# Designing a minibinder against PqqD

The target is the bacterial pyrroloquinoline quinone biosynthesis peptide chaperone PqqD.

Target sequence: MTTPHATPQAIPRLRRGVRCAYDRTRDTDVVLFPEGVLLLNPTASAVLDACDGATSIAAITHTLATEFHGVQATDILDLLTRLAARRVVDLD

Starting binder: RENWLVRVFIPREAAEEIRERIRRRLEVEGDADSVAYLELPDGLRVLVYAFRDGDDYVISLFVYREEAERALEFLKRRLDLERIPVSVEFNPVQ

The two are predicted to dock like this:
């Protein structure tokens, strides 16, 4: 059994039972899922907001590069690979 | 400070009643049975995530370690859980 690796062609979507929310106590965005919670920086939050099951990682990366300074495709691929391993997102 | 998740497992037979109590008694964000806040007397707002996965209904509290037991006790009181046989896990957040 292997953990999926994100590729630019993959089309991510949030798994069932996953919700993005704002934690007022820590003044940060989080992603909530059945097994846990992860704190998100603004770039990660924007990536998860874009995981709609219809937009490739390449397209997500292109859009975010216009919004955030220093965004690189490898960082987004690494993030989504880790989130898939945590069962937060599905990759096609 | 160390972040923890307190997970309260609700038996199937109580799940719908507790879901309704969350909707009515907690500060709900969006749909009634997903994300809410539990406000403690000192003004601390604890993020609550409730999710039904098959036969399991799990209420998760996102807390600092030193507040975990206090938050659990307020959740139990706010949702009137004292007569419901729940199980509880305390897990550090990575």
């Amino acid at each position: 059994m292997t953990t999926p690796h994100a590729t630019p062609q993959a089309i991510p979507r949030l798994r069932r039972g996953v919700r993005c929310a704002y934690d007022r106590t820590r003044d940060t965005d989080v992603v909530l899922f059945p097994e846990g919670v992860l704190l998100l920086n603004p770039t990660a939050s924007a990536v998860l907001d874009a995981c709609d099951g219809a937009t490739s990682i390449a397209a997500i990366t292109h859009t975010l590069a216009t919004e955030f300074h220093g965004v690189q495709a490898t960082d987004i691929l690494d993030l989504l690979t880790r989130l898939a391993a945590r069962r937060v997102v599905d990759l096609d | 400070r160390e972040n923890w998740l307190v997970r309260v497992f609700i038996p199937r037979e109580a799940a719908e009643e507790i879901r309704e109590r969350i909707r009515r008694r907690l500060e709900v964000e969006g749909d009634a049975d997903s994300v809410a806040y539990l406000e403690l007397p000192d003004g601390l707002r604890v993020l609550v995530y409730a999710f039904r996965d098959g036969d399991d209904y799990v209420i998760s509290l996102f807390v600092y370690r030193e507040e975990a037991e206090r938050a659990l006790e307020f959740l139990k009181r706010r949702l009137d859980l004292e007569r419901i046989p729940v199980s509880v896990e305390f897990n550090p957040v990575q």

Every structure and change in binding described here is computed, not measured at the bench.

## Mutant 1

Will Ala32→Glu/Tyr37→Ile let the starting binder engage the target more strongly?

Prediction: Yes, more strongly. Glu32, in a binder loop, forms a salt bridge with target Arg19, while strand position 37 gives up its hydrogen bond to the backbone of target Tyr22. The charge pairing plausibly helps, though the edits arrive together. This becomes the running best.

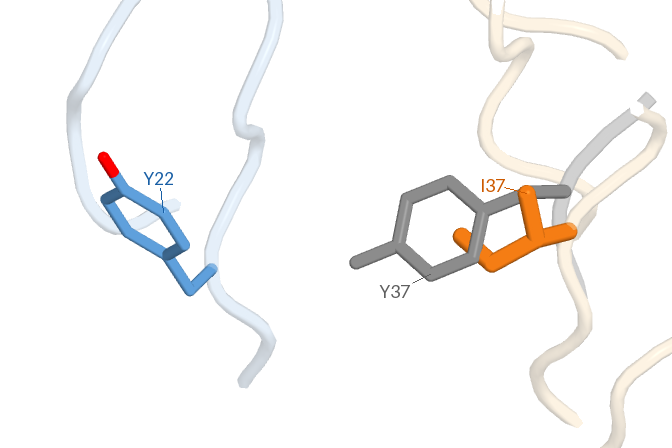
Tyr37→Ile beside target Tyr22, with the old side chain gray, the new one orange and target residues blue. Dashes in these pictures mark polar contacts in a single prediction; the text follows the consensus of the predictions, so the two can differ.

## Mutant 2

Which direction does affinity move from the running best with Glu32→Ala/Asp53→Glu?

Prediction: Steeply downward. The salt bridge to target Arg19 disappears, and the longer Glu53 brings negative charge near target Glu35. Lost attraction and new repulsion may both contribute.

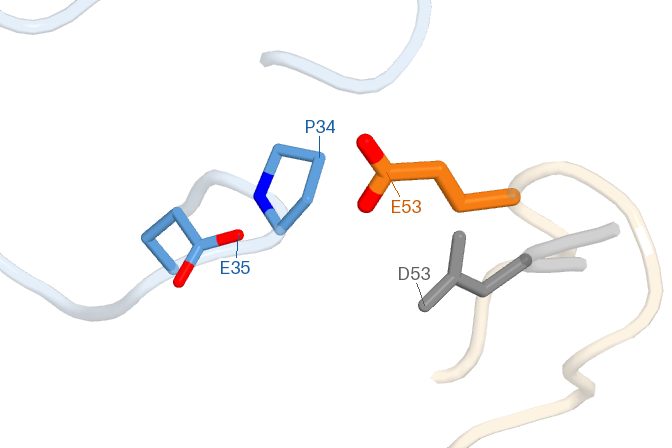
Asp53→Glu with target Pro34 and Glu35.

## Mutant 3

What happens to affinity when Arg7→Tyr/Phe51→Met is introduced?

Prediction: It holds steady. Tyr7 takes over the hydrogen bond to the backbone of target Glu35, and Met51 still supplies a nonpolar surface for target Pro34. Each replacement seems to do the old job, and neither is kept.

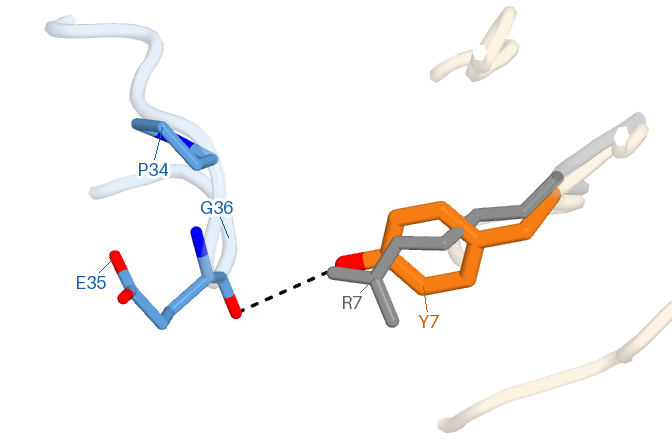
Arg7→Tyr with target Pro34, Glu35 and Gly36.

## Mutant 4

Is Glu32→Asp/Tyr64→Trp going to bind the target worse?

Prediction: Yes, worse. Asp32 still pairs with target Arg19, and Trp64, like the tyrosine, rests against target Thr25 and Arg26. The contacts do not explain the decline.

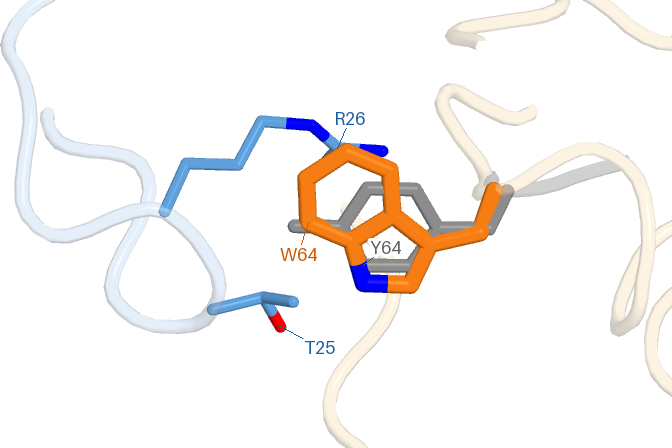
Tyr64→Trp with target Thr25 and Arg26.

## Mutant 5

Will Phe62→Asp/Tyr64→Glu strengthen the binder's hold?

Prediction: No, it weakens greatly, and the binder cannot be placed reliably. In the running best, Phe62 lies against target Asp23, Arg26, Val37 and Leu39, while its strand neighbour Tyr64 covers target Thr25 and Arg26. Acids probably cannot replace that broad aromatic packing, even beside an arginine.

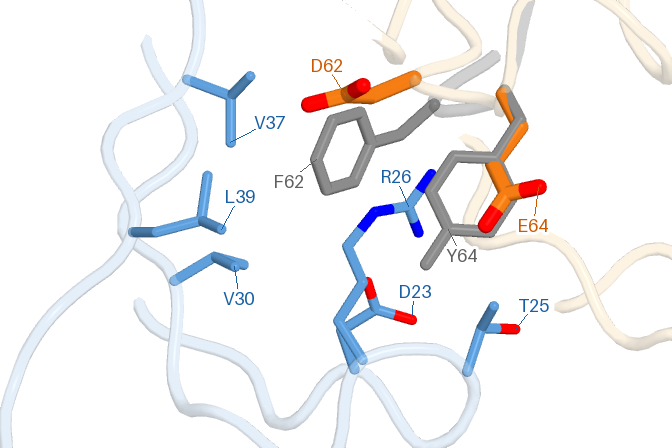
Phe62→Asp/Tyr64→Glu laid onto the earlier pose, with target Asp23, Arg26, Val37 and Leu39.

## Mutant 6

Which way does affinity move with Ser34→Leu/Tyr49→Ala?

Prediction: Nowhere; it stays put. Position 34 loses its hydrogen bond to target Arg19, and position 49 lets go of target Gly17 and Phe33. Ala49 still touches target Leu32, however, and binder Ala49, Ala50 and Phe51 now meet target Arg19, which may compensate.

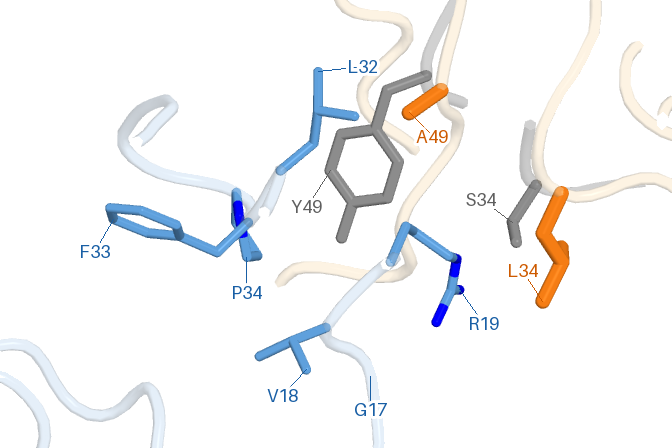
Ser34→Leu/Tyr49→Ala with target Gly17, Arg19, Leu32 and Phe33.

## Mutant 7

What happens to affinity with Phe51→Ser/Tyr64→Glu?

Prediction: It falls sharply. The rings sit against target Pro34 and Arg26 respectively, whereas their polar replacements only graze them. Binder Val63 also loses its backbone hydrogen bond to target Arg26. Poorer packing at either site could be responsible.

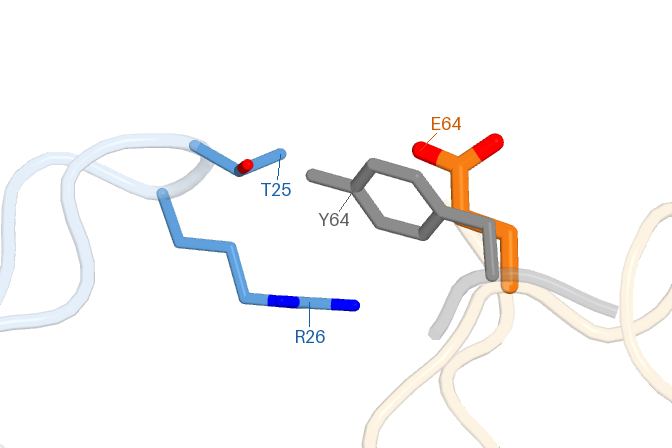
Tyr64→Glu with target Thr25 and Arg26.

## Mutant 8

Is Arg7→Asn/Val35→Trp going to bind worse?

Prediction: Yes, far worse, with no trustworthy bound arrangement. Val35 fits against target Arg19 and Leu32, where tryptophan may be too bulky. Asparagine may also be too short to reach target Glu35 as Arg7 does.

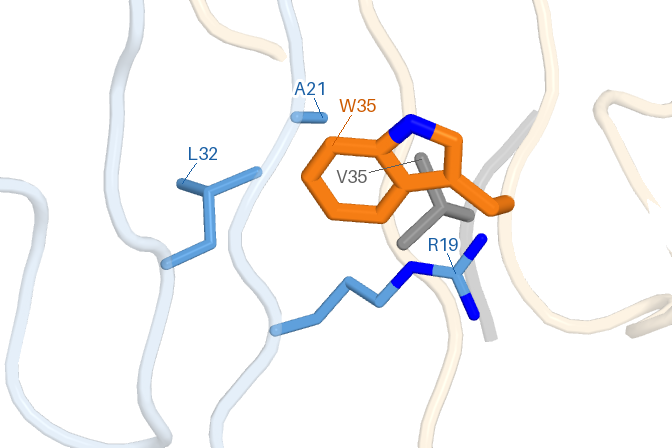
Val35→Trp with target Arg19, Ala21 and Leu32.

## Mutant 9

Will Leu5→Val/Arg45→Asp let the binder engage more strongly?

Prediction: No, much less strongly. Asp45 turns a like-charge encounter with target Arg24 into a salt bridge, which looks favorable. But the shorter Val5 loses target Gly36, and binder Leu47 leaves target Ala21. Lost packing may outweigh the new attraction.

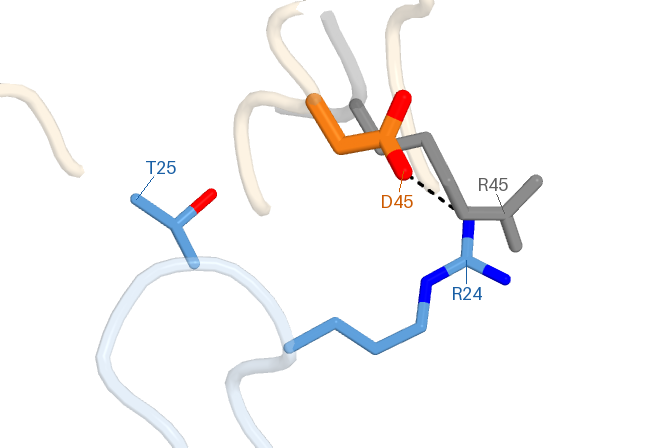
Arg45→Asp with target Arg24 and Thr25.

## Mutant 10

Which direction does affinity take with Asn3→Asp/Tyr49→Arg?

Prediction: Far downward. Asp3 trades a hydrogen bond to target Arg26 for a salt bridge. Arg49 loses the tyrosine's contact with target Phe33 and lies against target Arg19, where adjacent positive charges may be costly.

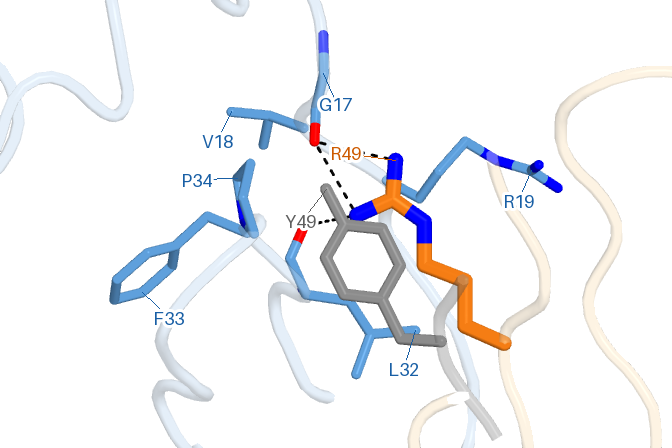
Tyr49→Arg with target Gly17, Arg19, Leu32 and Phe33.

## Mutant 11

What does Val35→Phe/Phe51→Glu do to affinity?

Prediction: Affinity drops steeply, and no dependable complex emerges. Again a large ring replaces the valine beside target Arg19 and Leu32, while an acid replaces the ring on target Pro34. Crowding and lost nonpolar contact are both plausible causes.

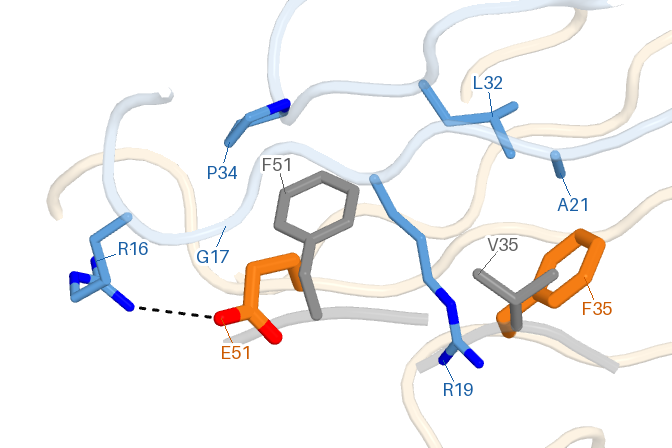
Val35→Phe/Phe51→Glu with target Arg19, Leu32 and Pro34.

## Mutant 12

Is Asn3→Asp/Glu89→Thr going to bind worse?

Prediction: No, better. Asp3 again converts the hydrogen bond to target Arg26 into a salt bridge, while position 89 has no lasting target contact before or after. Asp3 is thus the likelier contributor, which casts suspicion on Arg49 in mutant 10. Both edits join the running best, in which binder Asp33 takes over from Glu32 in pairing with target Arg19.

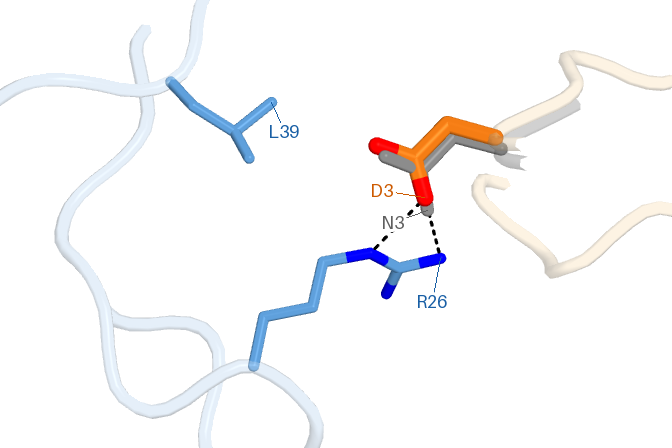
Asn3→Asp with target Arg26 and Leu39.

## Mutant 13

Will Arg7→Asn/Phe62→Asp make the new running best engage more strongly?

Prediction: No, far less strongly, and its placement becomes uncertain. The edits remove the arginine that reaches target Glu35 and the ring covering target Val37 and Leu39. As in mutant 5, aspartate probably suits that nonpolar patch poorly.

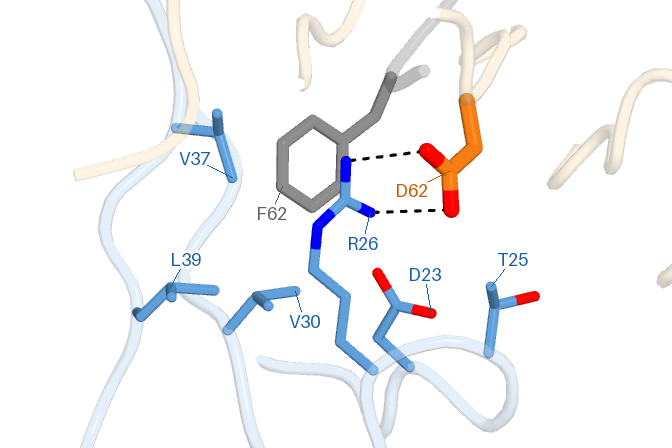
Phe62→Asp with target Asp23, Arg26, Val37 and Leu39.

## Mutant 14

Which way does affinity go with Asp3→Gln/Asp33→Gln?

Prediction: Sharply downward. Gln3 hydrogen-bonds to target Arg26 but cannot keep the salt bridge, and position 33 loses target Gly17 and Arg19 altogether. Neutral amides appear to be poor substitutes for acids facing these arginines.

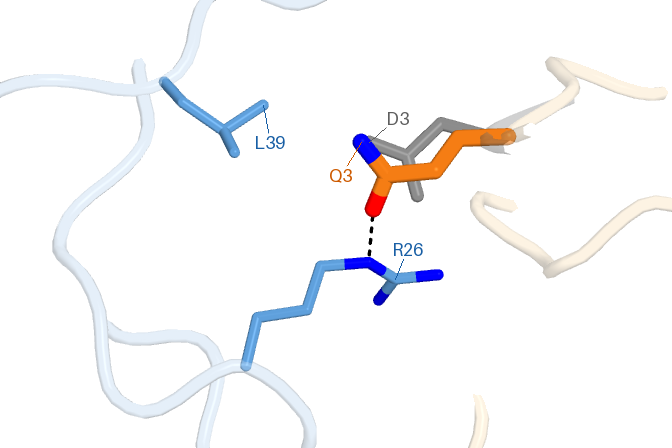
Asp3→Gln with target Arg26 and Leu39.

## Mutant 15

What happens to affinity when Arg45→Lys/Glu67→Asp is introduced?

Prediction: It stays about level. Lys45 preserves both the positive charge near target Arg24 and the backbone hydrogen bond to target Thr25. Helix position 67 stays out of the interface, so the chemistry there changes little.

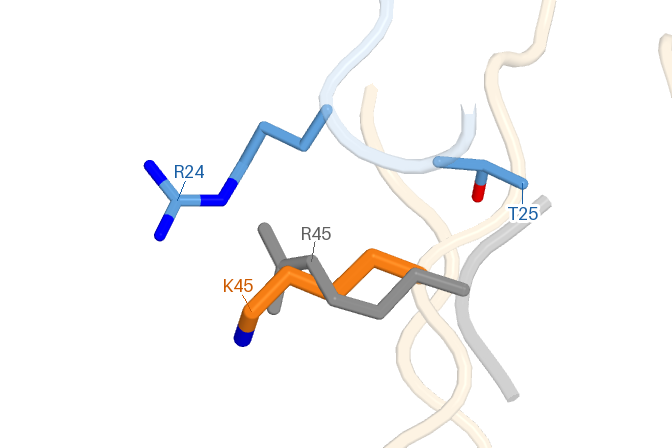
Arg45→Lys with target Arg24 and Thr25.

## Mutant 16

Is Arg7→Leu/Tyr64→Trp going to bind worse?

Prediction: No, about equally. Leu7 drops the hydrogen bond to target Glu35, which therefore seems dispensable. Trp64 maintains the packing against target Thr25 and Arg26, hinting that the shorter Asp32 is the problem in mutant 4, although the backgrounds differ.

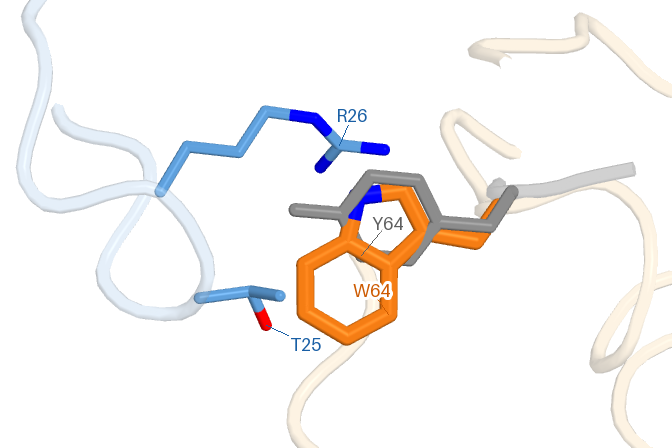
Tyr64→Trp beside target Thr25 and Arg26.

## Mutant 17

Will Gly30→Arg/Pro92→Val let the binder engage more strongly?

Prediction: No, about as strongly. Neither position holds onto the target, before or after. Target Arg19 switches from binder Asp33 back to Glu32, suggesting that either acid can serve.

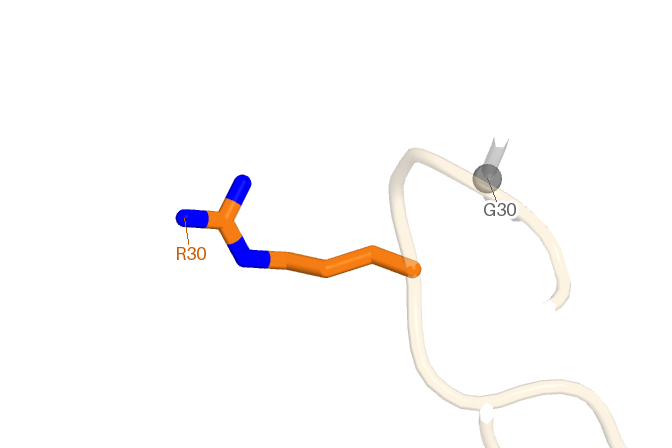
Gly30→Arg, with the old binder laid onto the new pose and no target residue near enough to draw.

## Mutant 18

Which direction does affinity move with Phe62→Trp/Gln94→Arg?

Prediction: A long way downward. Trp62 keeps the phenylalanine's partners and adds target Val30, but binder Leu5 loses target Val37. Position 94 only brushes target Arg86 in either form. The bigger ring or added positive charge could be at fault; the contacts do not settle it.

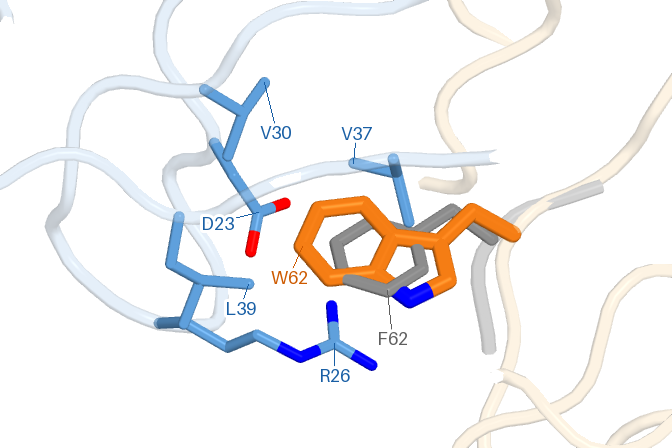
Phe62→Trp with target Asp23, Arg26, Val30, Val37 and Leu39.

## What does this target want from a binder?

The overall best is mutant 12, carrying Asn3→Asp/Ala32→Glu/Tyr37→Ile/Glu89→Thr. It is predicted to bind far better than the starting design, in a confidently modelled complex.

Final binder: REDWLVRVFIPREAAEEIRERIRRRLEVEGDEDSVAILELPDGLRVLVYAFRDGDDYVISLFVYREEAERALEFLKRRLDLERIPVSVTFNPVQ

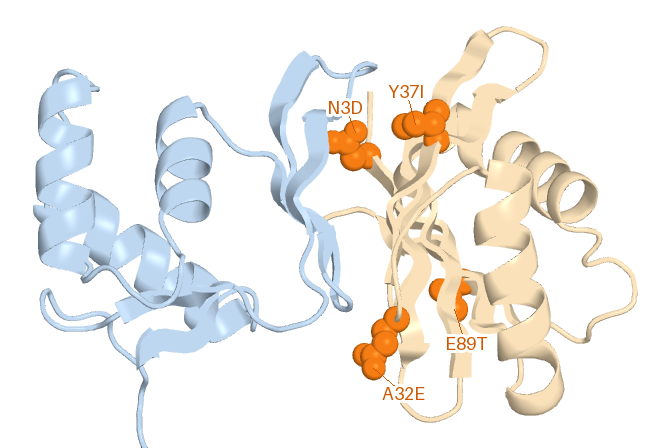
The final complex, with the target pale blue, the binder pale orange and side chains that differ from the start as orange spheres.

The predictions favor acids at binder position 3, facing target Arg26, and at positions 32 and 33, facing target Arg19. They also favor a largely nonpolar sheet face: Phe62 over target Val37 and Leu39, an aromatic ring at 64 against target Thr25 and Arg26, compact Val35 on target Leu32, Leu5 on target Gly36 and Val37, and phenylalanine or methionine at 51 on target Pro34. Binder position 7 tolerates tyrosine or leucine, and 45 accepts lysine.

The predictions discourage acids at binder positions 62 and 64, polar residues at 51, large rings at 35, arginine at 49, extra negative charge near target Glu35, and possibly tryptophan at 62. Because every mutant pairs its edits, these preferences remain inferences, and a new salt bridge looks most promising when the surrounding packing survives.